Q: How can a binder grip a site that mixes greasy side chains, exposed backbone and scattered charges? The target is a FecR protein domain-containing protein from a marine sediment metagenome.

Target sequence: MAQGEVTGTSTSAEALAADDRRGDVTFQMTDASQTIHFGFNTAAVVDEGLALRRVGDSFTVSRELAIGQINIIASGAGGQASYQTGAVLSVVTGPIVLPVS

Starting binder: MEEVKRLINKFMKELQEANKGLNPKLARAAKDMLFQLVDMGDTRNARGMAKMIFRQNKKAAKKGSKTFDEIIKLLKALD

This is the structural model for those sequences.
Amino acid sequence: MAQGEVTGTSTSAEALAADDRRGDVTFQMTDASQTIHFGFNTAAVVDEGLALRRVGDSFTVSRELAIGQINIIASGAGGQASYQTGAVLSVVTGPIVLPVS
Amino acid sequence: MEEVKRLINKFMKELQEANKGLNPKLARAAKDMLFQLVDMGDTRNARGMAKMIFRQNKKAAKKGSKTFDEIIKLLKALD
């Protein structure tokens, strides 16, 4: 199980390395100074793949999309997301933790 | 929305027919993600995912390029 933050730049960069043991991945936008775009087992390209645009925006991709290299790009300097990987939900016994706005 | 989903099914079927080596679990996951985005009204991310899938499968996607163009057009109209 892993968590951390990733930041977009104007060129496609690795957000997460390929990992065939990874489960679902959730990304949540924490800095919306720039829109960020994600590529799944392919280069990140502006306006392709999945994007986060506002603080609090999130998406989850299933294991089949999540086990390849995940790449990130922004439209300019800035843009940041937090991520959580693995089978977190299978071990959670408490209420759902919501991200702060 | 139902028209877009029909076109997405058609597009994914065309890709799988053109590329027999396409991982069926991955194809199903991609289609399910597209349907989910459409159901949520997230038409911008639905377009983005469709574009990414098309780019990754460009040789196989030649057959499905008309269907892809229709999907993008309809999703833009719903923005």

A: It must cover the greasy parts while giving buried polar groups partners. Initially, binder helix 2 lies against target L50, E64 and L65, while helix 3 hydrogen-bonds to the target's backbone and loops. Every structure and effect here comes from comparing computed models, with nothing measured.

Q: Say what the binder edits N9D, G21S and M33R do to the interaction.

A: They loosen it greatly in the prediction, leaving no reliable pose. Only M33 was in steady contact, against target L50 and L65, where a charged arginine plausibly fits badly.

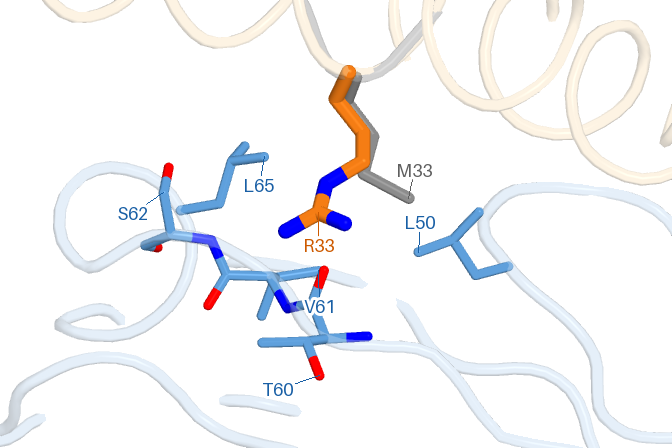
M33R overlaid on the earlier pose near target L50 and L65, with the old side chain gray, the new orange and target residues blue. Here and below, any dashes link polar atoms that lie close in one sampled model; the description keeps to bonds found in a majority of the models.

Q: Does binding get worse or better with K51Q, R55F and Q56D?

A: Much worse, most likely; the model cannot place the binder confidently. K51 rested on target E48. R55 paired with that glutamate and hydrogen-bonded to target T42 and the A43 backbone, while Q56 bonded to the target's F40 backbone. Phenylalanine and aspartate cannot donate those bonds.

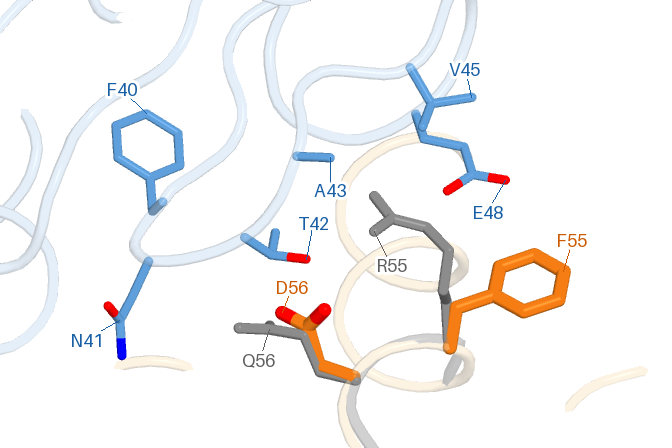
R55F and Q56D overlaid on the earlier pose near target F40, T42, A43 and E48.

Q: Is binding lost with K10R and D69K?

A: No, it is predicted to be preserved. Neither position steadily touches the target, before or after.

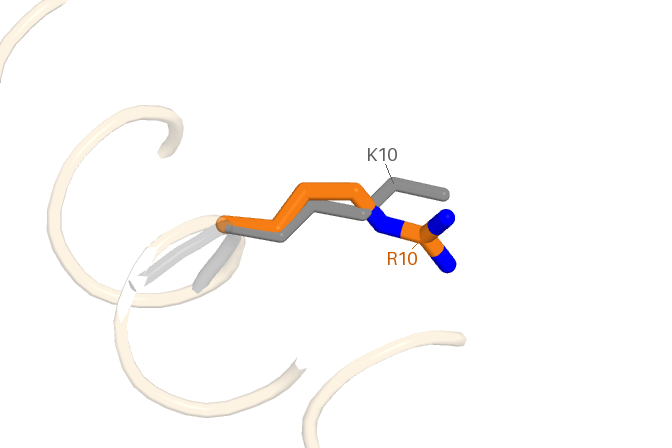
K10R, with the old binder overlaid on the new pose and no target residue nearby.

Q: Is binding gained or reduced with N45G and Q56E?

A: Sharply reduced, in the model. Glycine gives up N45's packing on target L50 and its hydrogen bond to the A51 backbone. E56 bonds to target T42 instead of the F40 backbone. Either lost anchor could matter.

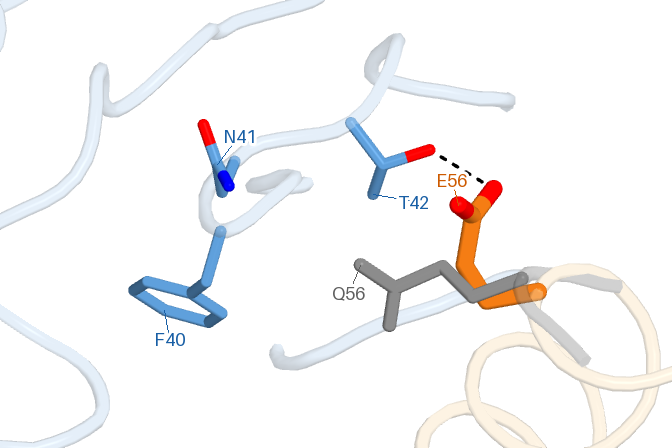
Q56E beside target F40, N41 and T42.

Q: What's the likely effect of L26Q, L37F and R44G?

A: Likely a loss in binding. Q26 trades packing on target L65 for contact with E64, F37 reaches target F59 as well as L50, and G44 leaves target R53. Binder M49 also loses its backbone bond to target G49. The cause could lie with any edit.

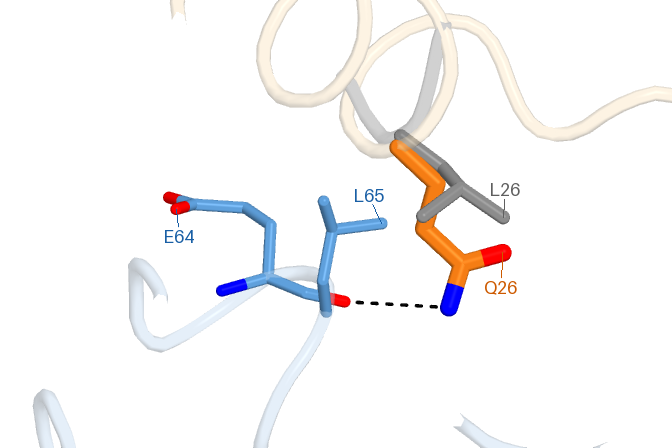
L26Q beside target E64 and L65.

Q: Is binding diminished with K25R, D32Q and R44E?

A: No, predicted binding is about the same. E44 replaces a like-charge encounter with a salt bridge to target R53, perhaps too exposed to water to help. R25 still only grazes target E64, and Q32 stays clear.

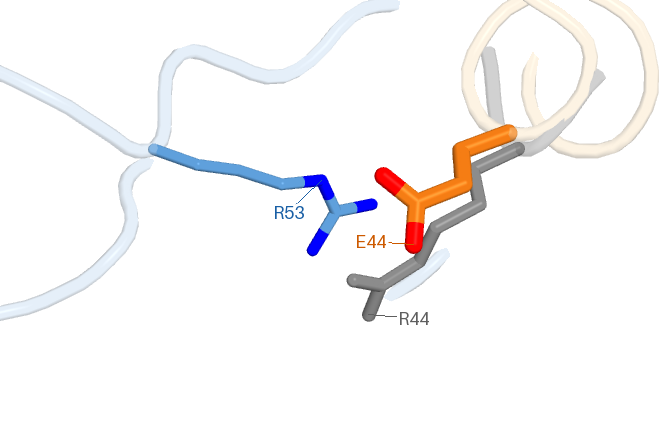
R44E beside target R53.

Q: Say what M49N and R55P do to the interaction.

A: They are predicted to loosen it severely, with no dependable pose. Asparagine is a poor substitute for M49's greasy packing on target G49 and L50. Proline removes R55's polar bonds and may distort helix 3.

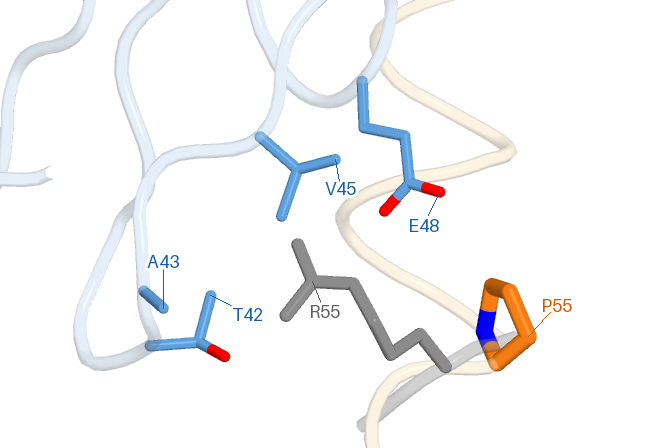
R55P overlaid on the earlier pose near target T42, A43, V45 and E48.

Q: Is binding worse or better with A29K, M33R and R55H?

A: Far worse, most likely, and the pose becomes uncertain. A29 sat against target E64, but any attraction from lysine fails to rescue the design. Arginine again replaces greasy M33, and histidine probably lacks R55's reach.

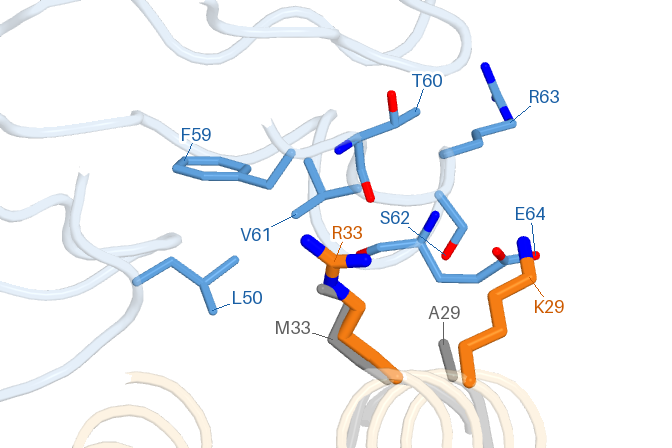
M33R and A29K overlaid on the earlier pose near target L50, V61 and E64.

Q: Is binding lost with G48R and R55W?

A: Yes, predicted binding declines steeply, and no convincing pose remains. Binder G48 met target G49 backbone to backbone, so arginine may crowd that approach. Tryptophan cannot reproduce R55's salt bridge.

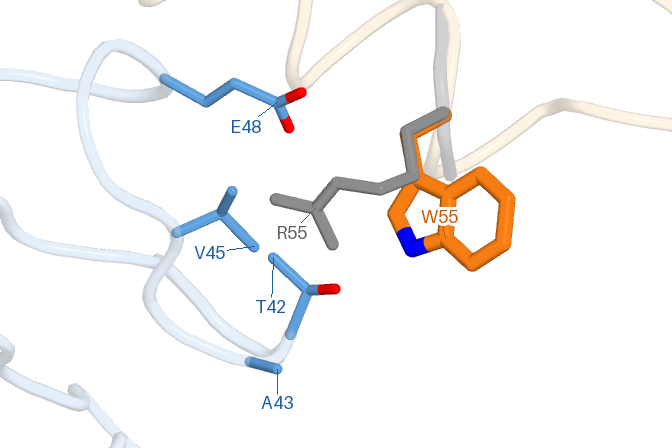
R55W overlaid on the earlier pose near target T42, A43, V45 and E48.

Q: Is binding gained or reduced with E2M, A30F and L37H?

A: Gained, by prediction, so these edits carry forward as the best design so far. F30 adds packing on target L65, H37 keeps leucine's contact with target L50, and M2 stays off the interface. Binder A29 shifts onto target L65, and K25 settles against E64. No single edit can be credited.

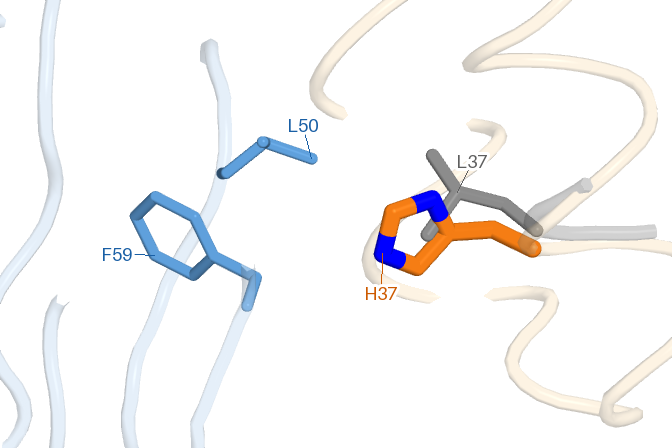
L37H beside target L50 and F59.

Q: What's the likely effect of N45L and R55I?

A: Likely a large loss, with no trustworthy pose. N45 was hydrogen-bonding to target R53 and the A51 backbone, and R55 to T42 and A43. Hydrocarbon side chains can make none of these bonds.

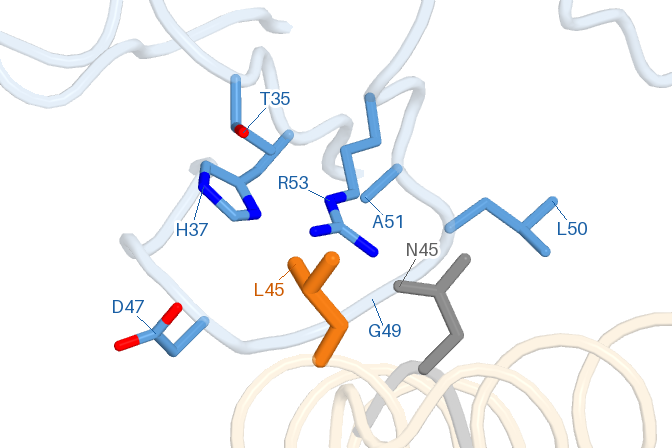
N45L near target L50, A51 and R53.

Q: Is binding diminished with F30Q and D39E?

A: No, the model has it enhanced, and both edits join the best design so far. Q30 only brushes target L65, E39 makes no steady contact, and binder M33 gains packing on target V61. That shift may help, and the phenylalanine appears dispensable.

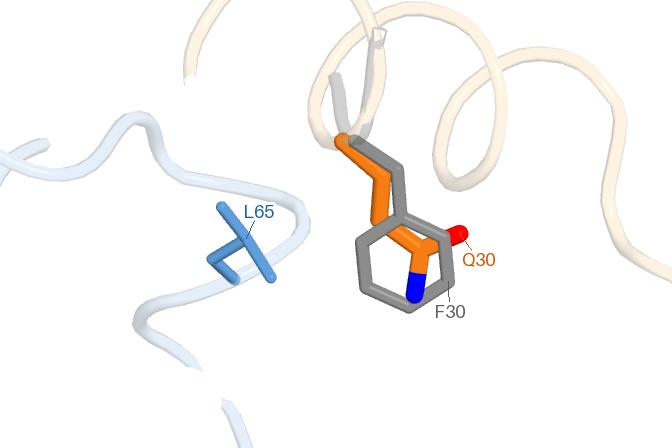
F30Q beside target L65.

Q: Say what M33L and G48Y do to the interaction.

A: They loosen it greatly in the model. L33 touches target L50 instead of V61 and L65. Y48 keeps its backbone bond and adds packing on target H37, D47, G49 and A51, but binder M49 loses its bond to target G49. The ring may disturb the close fit, though M33L could also be responsible.

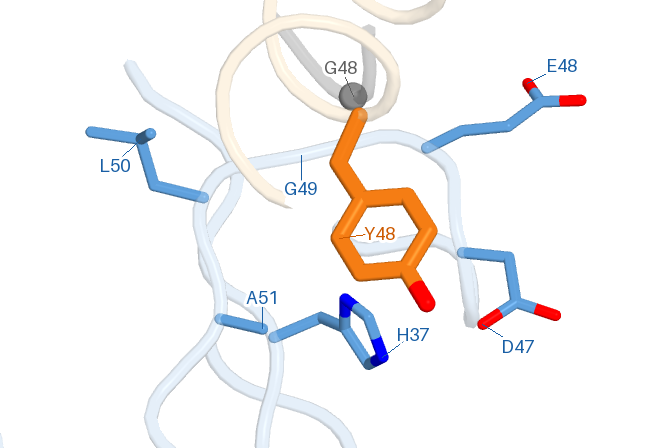
G48Y among target H37, D47, G49 and A51.

Q: Does binding get worse or better with F11W, D32E and S65A?

A: Worse, most likely. None of these binder positions steadily touches the target. Binder A29 slips from target L65 to E64, but the contacts offer no clear explanation.

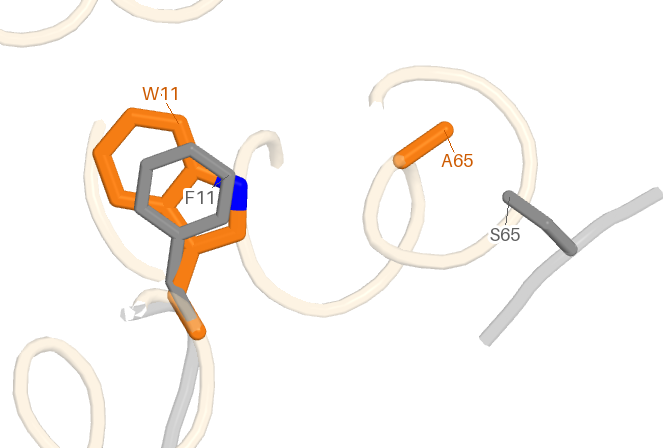
F11W and S65A, with no target residue nearby.

Q: Is binding lost with M33A, M40Q and L74A?

A: Yes, modelled binding declines. Alanine scarcely reaches target L65, whereas M33 covered both it and V61. Binder positions 40 and 74 lie off the interface, but losing their greasy side chains might unsettle the fold.

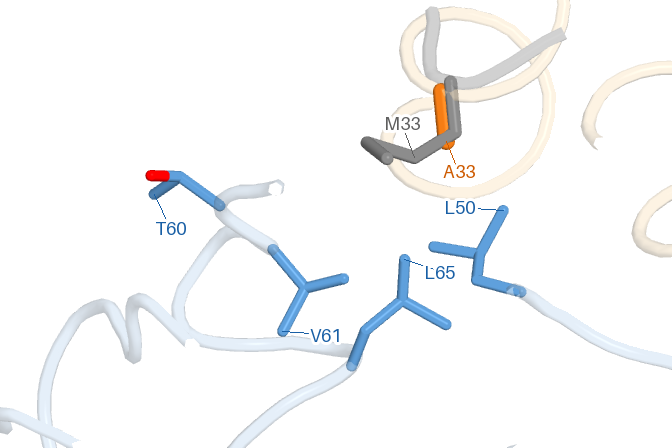
M33A near target L50, V61 and L65.

Q: Is binding gained or reduced with N19D and K25R?

A: Neither; the prediction is essentially unchanged. D19 stays away from the target. R25 keeps lysine's packing on target E64 and adds a salt bridge, another charge pair without evident benefit.

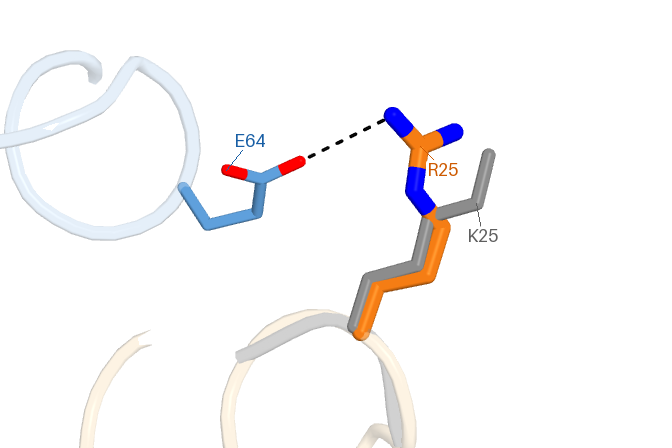
K25R beside target E64.

Q: What's the likely effect of K62A and L74A?

A: Likely a loss in binding, which the contacts don't explain, since neither position engages the target. Both designs containing L74A fare worse, so that leucine may support the binder's fold.

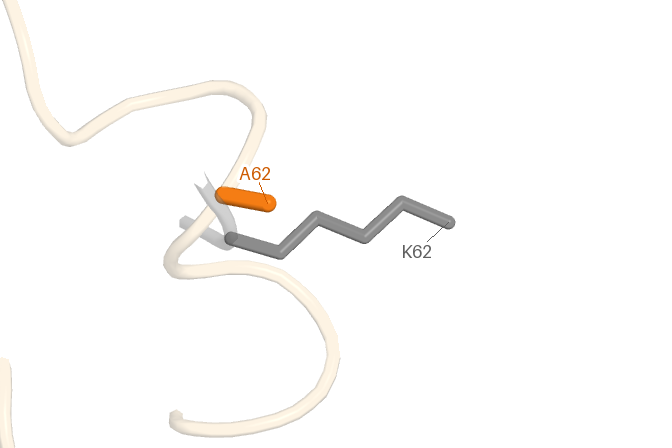
K62A, with no target residue nearby.

Q: Which design is best overall?

A: The one carrying E2M, A30Q, L37H and D39E. It has a confidently modelled interface and better predicted binding than the start.

Final binder: MMEVKRLINKFMKELQEANKGLNPKLARAQKDMLFQHVEMGDTRNARGMAKMIFRQNKKAAKKGSKTFDEIIKLLKALD

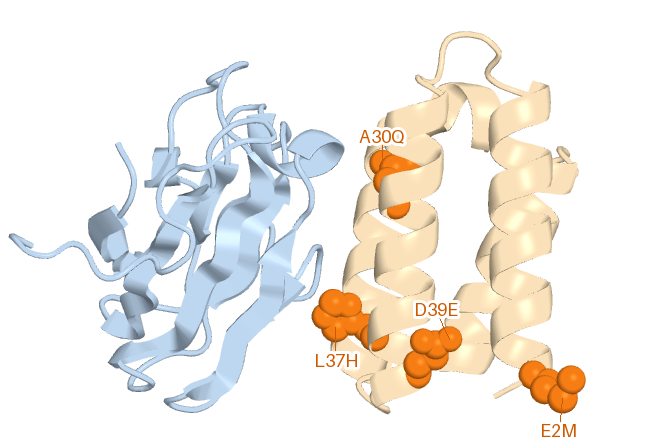
The final complex, with the target pale blue, the binder pale orange and side chains differing from the start as orange spheres.

Q: What does this target want from a binder?

A: The predictions favor keeping helix 3's hydrogen-bond donors: N45 for the target's A51 backbone, Q56 for its F40 backbone, and a long, positive R55 for its T42, A43 and E48. Between them, tiny G48 and greasy M49 bond to target G49 through their backbones, while M52 covers target G39, F40 and T42.

On helix 2, they favor hydrophobic L26, A29 and M33 around target L65, with methionine also reaching V61. Leucine or histidine at binder position 37 can cover target L50.

The designs that fare worse suggest avoiding bulk at binder position 48, charge or shortening at 33, removal of helix 3's donors, and trimming L74. Extra salt bridges to target R53 or E64 bring no predicted gain. Because the edits come in groups, each of these preferences remains an inference.